Scientist: The target is an MmcQ/YjbR family DNA-binding protein: MLAKYQWLEDEAKKLKGAKIVYKSEWQAWQFLVADKMFAYASKNNHSQDIITLKGDPATNRLMIEMYDCITEGYYANKVHWISIILDSPTPLDQTMVIDLLKKSYQLVLAKLPKKLQQQFIH

The starting design is an 80-residue minibinder: GSDEEILERIERLFRKAARSDDPQVFFRKLDALQKNPEMFEALARFVENNGKVLVIKDENGEFRFTARDVKRIRKQIEAQ

Where does it sit?

Colleague: Its second helix lies against the target's Trp26, Met37 and Tyr75, and an acidic loop meets target Lys36, Lys54 and Lys111. Its fourth helix hydrogen-bonds to target Asn45, Tyr74 and Tyr75. Every structure and effect here is computed, not measured.

Scientist: What do the binder mutations Gln24Lys, Asp69Leu and Gln76Gly do together?

Colleague: Predicted affinity falls sharply. Originally, Gln24 hydrogen-bonds to the target's Asp35 backbone, Asp69 to its Asn45, Tyr74 and Tyr75, and Gln76 to its Ser24 and Glu25 backbones. Leucine cannot make aspartate's bonds, a plausible cost, but the design has no reliable pose and no mutation can be singled out.

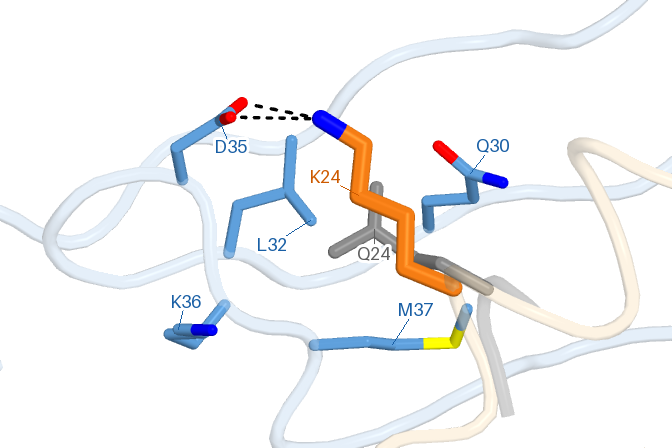
Gln24Lys near target Asp35 and Met37, with the old side chain gray, the new one orange and target residues blue. Only one of the repeated predictions is pictured each time, with dashes for its possible hydrogen bonds; a bond that most other predictions lack is treated as absent in the text.

Scientist: What about Leu30Ala, Asp31His and Phe63Met?

Colleague: That design ranks far worse than the start and cannot be placed with confidence. Beforehand, Leu30 rests on target Trp26 and Tyr75, Phe63 on target Tyr75 and Ala76, and Asp31 only grazes the site. Lost hydrophobic packing may be responsible.

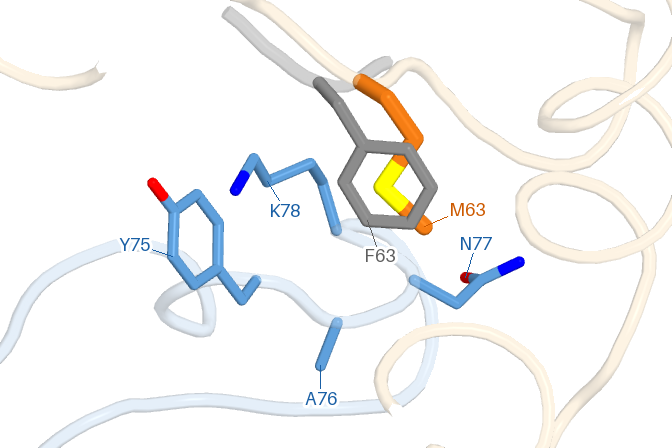
Phe63Met beside target Tyr75 and Ala76.

Scientist: And Phe63Gln alone, in the second strand?

Colleague: It ranks better and becomes the current lead. Glutamine stays against target Tyr75 and trades the contact with target Ala76 for a hydrogen bond to target Lys78. An amide seems to suit this partly polar spot, even though binder Asp21 leaves target His80 and binder Asp22 loses its salt bridge to target Lys36.

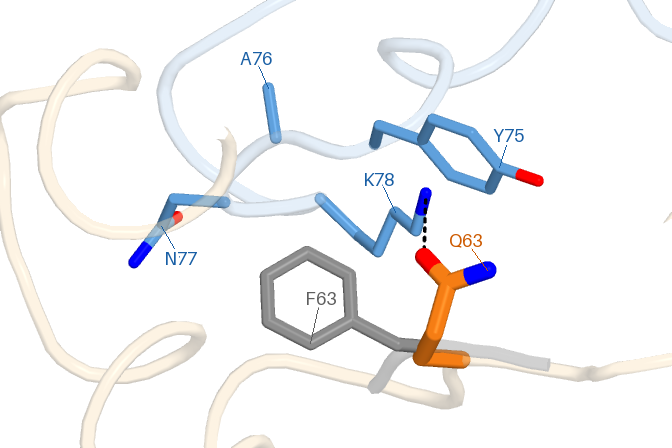
Phe63Gln beside target Tyr75 and Lys78.

Scientist: How do Arg28Val and Leu30Tyr fare in the second helix?

Colleague: They come out far behind in the prediction, with no trustworthy pose. In the current lead, Arg28 hardly reaches target Trp26, while Leu30 sits against target Tyr75. Position 30 may need leucine's size, though neither alanine nor tyrosine appears there as a lone mutation.

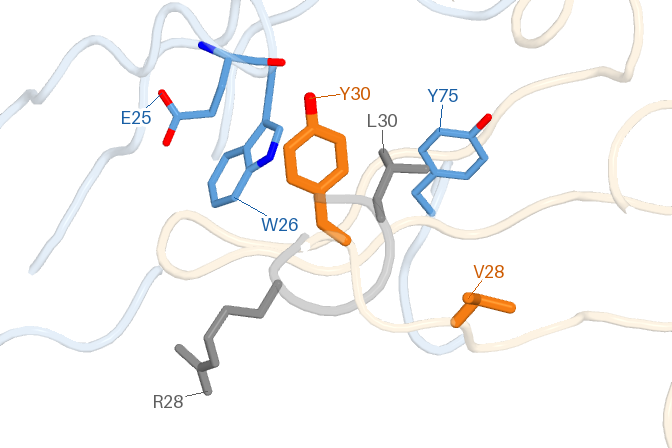
Leu30Tyr and Arg28Val, laid onto the earlier design's pose, near target Trp26 and Tyr75.

Scientist: What does Ala18Met do in the first helix?

Colleague: Predicted affinity rises, so methionine is kept. Both residues hydrogen-bond through their backbone to target Asn77, and the contacts don't explain the gain.

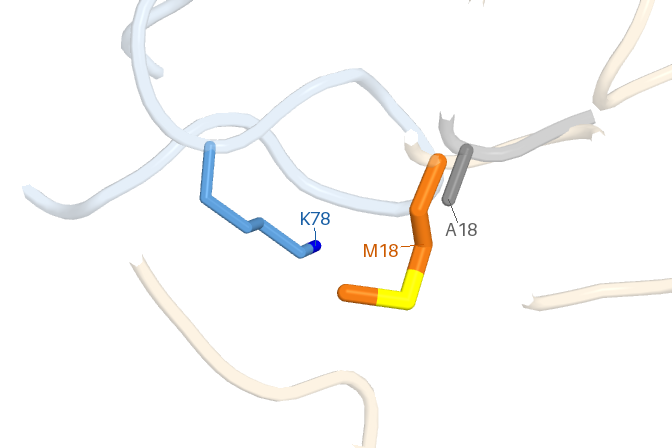
Ala18Met near target Lys78.

Scientist: Suppose we add Asp21Glu, Arg64Glu and Arg72Gln?

Colleague: The design ranks better, and all three carry forward. In the acidic loop, Glu21 keeps the salt bridges to target Lys54 and Lys111 and adds packing and a hydrogen bond with target His80, perhaps through its longer reach. Position 64 gains a bond from its backbone to target Asn45, while 72 loses one to the target's Lys43 backbone. Binder Met18 and Phe27 also pick up target Lys78 and Tyr75, respectively. The credit can't be divided.

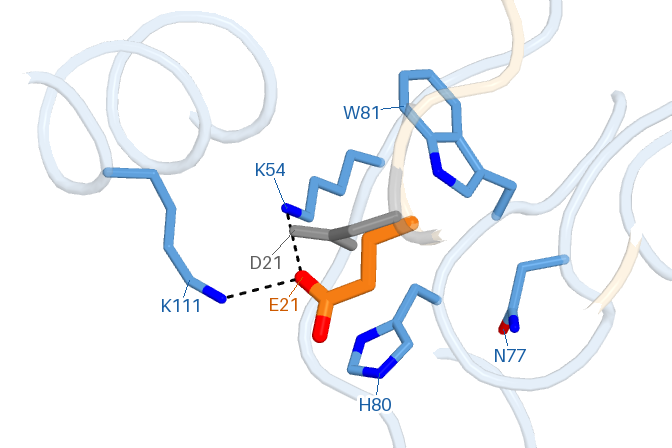
Asp21Glu among target Lys54, His80 and Lys111.

Scientist: What about Arg68Asn, in the fourth helix?

Colleague: Predicted affinity is about unchanged, and the current lead keeps arginine. Asparagine gives up target His46 but still touches target Asn45 and bonds to its backbone, which may be enough.

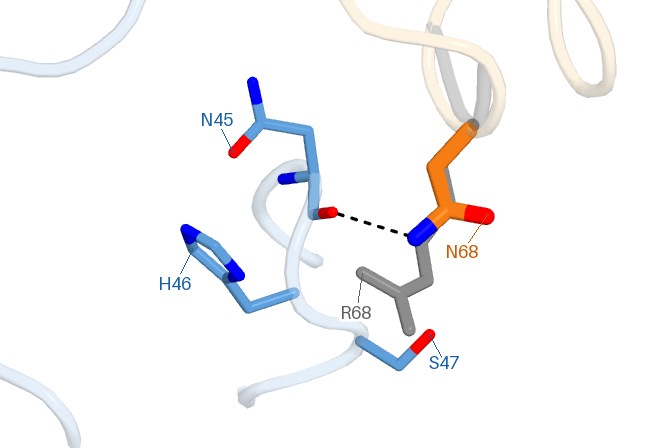
Arg68Asn beside target Asn45 and His46.

Scientist: And Met18Asn, Asn60Trp and Gln76His together?

Colleague: They rank far worse. Trp60 adds a backbone bond with target Lys78, and His76 bonds to the target's Ser24 backbone. However, Asn18 lacks methionine's packing against target Lys78, and binder Phe27, Glu62 and Gln63 lose contacts with target Tyr75, Glu72 and Tyr74, respectively. The losses apparently outweigh the new bonds.

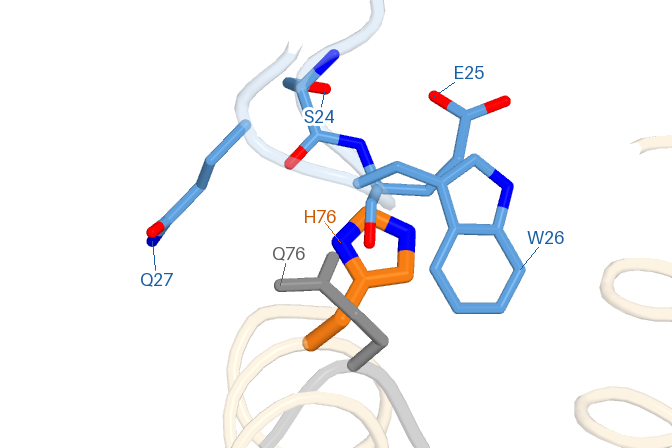
Gln76His near target Ser24 and Glu25.

Scientist: How does Asn60Tyr with Asp69Asn compare?

Colleague: Predicted affinity falls steeply. Position 60 still touches target Val79, and 69 still bonds to target Asn45, Tyr74 and Tyr75, but binder Phe27, Gln63 and Glu64 each lose a contact with that same trio. A charged aspartate may accept those hydrogen bonds better, or an aromatic ring at 60, also present in the previous design, may disturb the fit.

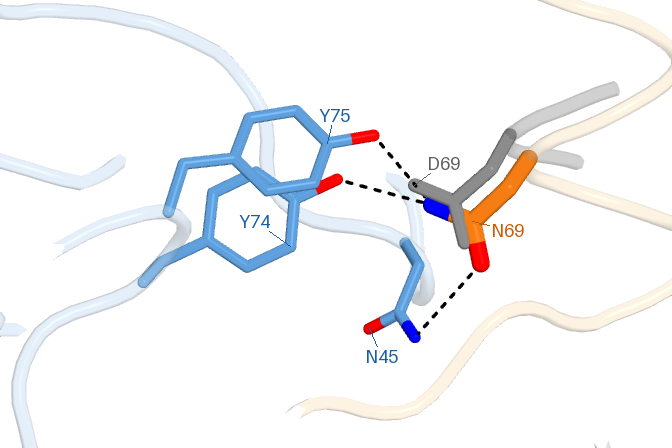
Asp69Asn among target Asn45, Tyr74 and Tyr75.

Scientist: What if Glu21Asp restores the original residue?

Colleague: It ranks about level, so Glu21 stays. Aspartate loses the hydrogen bond to target His80 but holds both salt bridges. That suggests charge matters more than reach, and that glutamate alone doesn't account for the earlier gain.

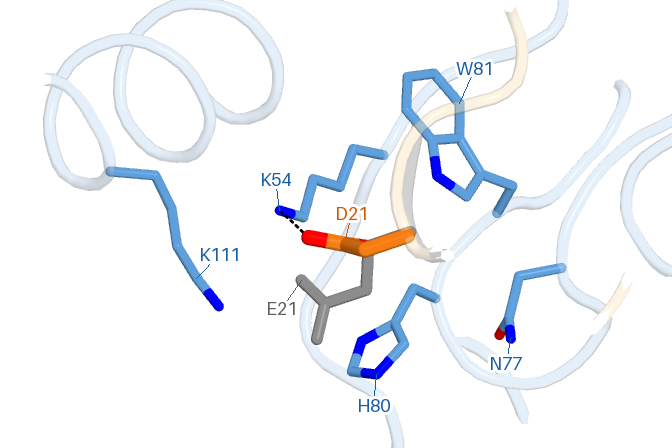
Glu21Asp among target Lys54, His80 and Lys111.

Scientist: And Thr66Ser, in the loop before the fourth helix?

Colleague: It comes out far behind in the prediction. Either residue merely brushes target Asn45, yet binder Glu64 and Asp69 both lose their hydrogen bonds to it. Threonine's methyl group may help hold the loop in a shape that positions those neighbours.

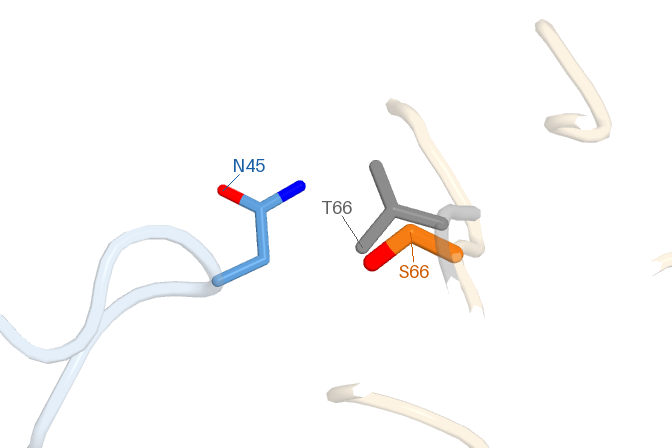
Thr66Ser near target Asn45.

Scientist: What happens with Val53Pro and Thr66Asn?

Colleague: Predicted affinity rises, making this the current lead. Asn66 settles against target Asn45 and hydrogen-bonds to its backbone, as an amide readily can. Loop position 53 has no lasting target contact before or after. Asn66 offers the visible explanation, but proline could contribute by stiffening the binder.

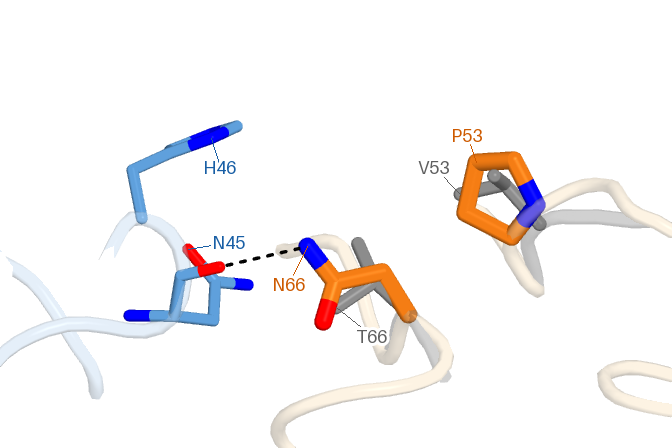
Thr66Asn and Val53Pro, with target Asn45 and His46.

Scientist: How does Glu21Asp fare in this background?

Colleague: The ranking hardly moves, and Glu21 remains. Aspartate loses both contacts with target His80 while still pairing with target Lys54 and Lys111, again pointing to charge.

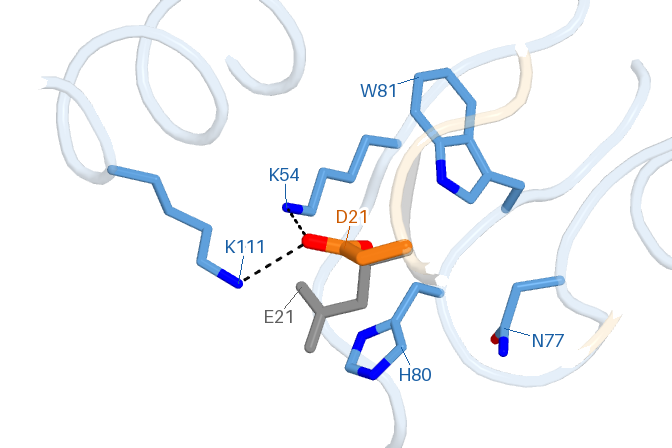
Glu21Asp near target Lys54, His80 and Lys111.

Scientist: What about Gly61Asn, in the second strand?

Colleague: It ranks worse. Glycine only skims target Glu72 and Lys78, whereas asparagine presses against that lysine and bonds to its backbone. Meanwhile binder Met18 loses target Lys78, and binder Glu62 loses its bond to target Glu72. The added side chain may displace useful neighbours.

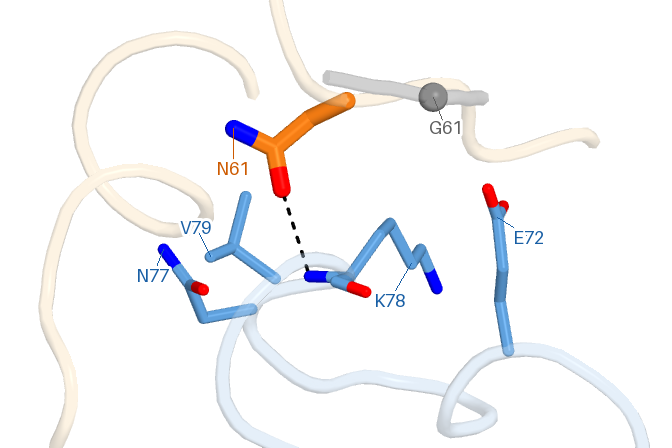
Gly61Asn beside target Glu72 and Lys78.

Scientist: And Ile73Phe, in the fourth helix?

Colleague: Predicted affinity holds about steady, so the current lead stands. Phenylalanine lies against target Trp26, which isoleucine scarcely reaches, but the extra contact brings no evident benefit.

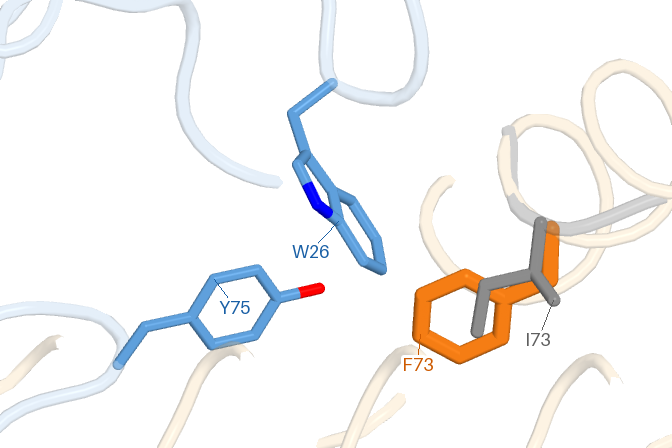
Ile73Phe near target Trp26 and Tyr75.

Scientist: What do Gln24Tyr and Asn66His do?

Colleague: The pair ranks far worse. Tyr24 still touches target Met37 and His66 target Asn45, but the hydrogen bonds to the target's Asp35 and Asn45 backbones disappear. Binder Gln76 also loses its bond to target Glu25. Rings seem poor substitutes for these amides, though either mutation could dominate.

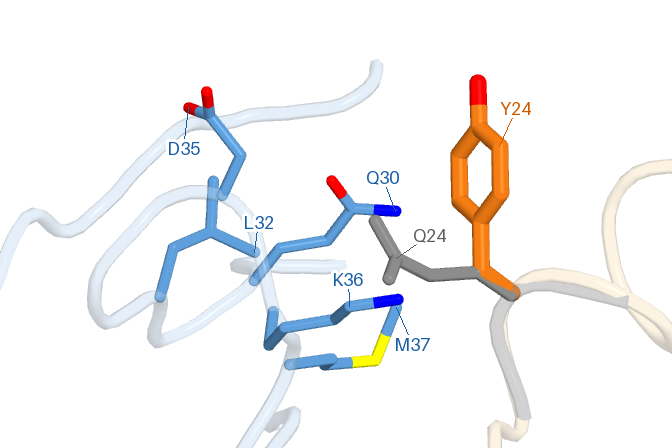
Gln24Tyr beside target Asp35 and Met37.

Scientist: And Arg68Asn combined with Gln76Gly?

Colleague: That comes out ahead in the prediction, and both are kept. Asn68 exchanges contacts with target His46 and Ser47 for a bond to the target's Asn45 backbone. Gly76 gives up its hold on target Glu25, which binder Gln34 and Gln80 now engage, possibly because glycine makes room. Earlier, Arg68Asn is neutral alone and Gln76Gly belongs to a far worse design, so the benefit may depend on context.

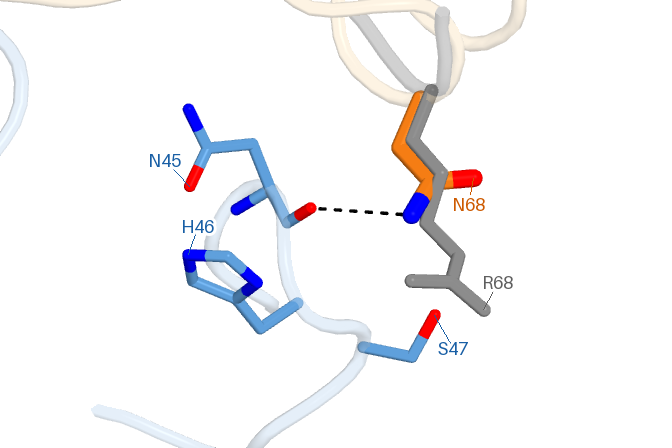
Arg68Asn near target Asn45, His46 and Ser47.

Scientist: Which design is best overall?

Colleague: This last one, which ranks far better than the start and has a confidently predicted interface: GSDEEILERIERLFRKAMRSEDPQVFFRKLDALQKNPEMFEALARFVENNGKPLVIKDENGEQEFNANDVKQIRKGIEAQ

It carries Ala18Met, Asp21Glu, Val53Pro, Phe63Gln, Arg64Glu, Thr66Asn, Arg68Asn, Arg72Gln and Gln76Gly.

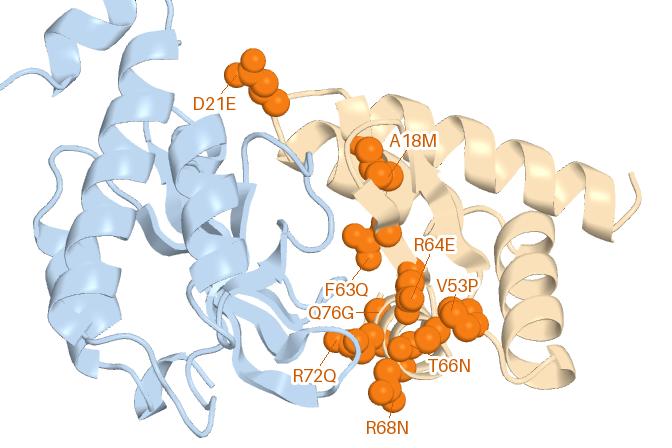
The whole final complex, with the target pale blue, the binder pale orange and side chains that differ from the start as orange spheres.

Scientist: So what does this target want from a binder?

Colleague: The predictions favor a hydrophobic centre surrounded by well-placed polar groups. Binder Pro23, Phe26, Phe27 and Leu30 cover the patch around target Trp26, Met37 and Tyr75, and either acidic residue at 21 pairs with target Lys54 and Lys111. Single mutations support methionine at 18, glycine at 61 and glutamine at 63. Combined mutations suggest, less firmly, amides at 24 and 66 to bond with the target's backbone, and aspartate at 69 for its Asn45, Tyr74 and Tyr75.

The predictions disfavor loosening the bonds around target Asn45. Designs that replace binder Leu30 or put rings at 24, 60 or 66 also rank far worse, though always with other mutations present. A new contact seems worthwhile only when weighed against those it displaces.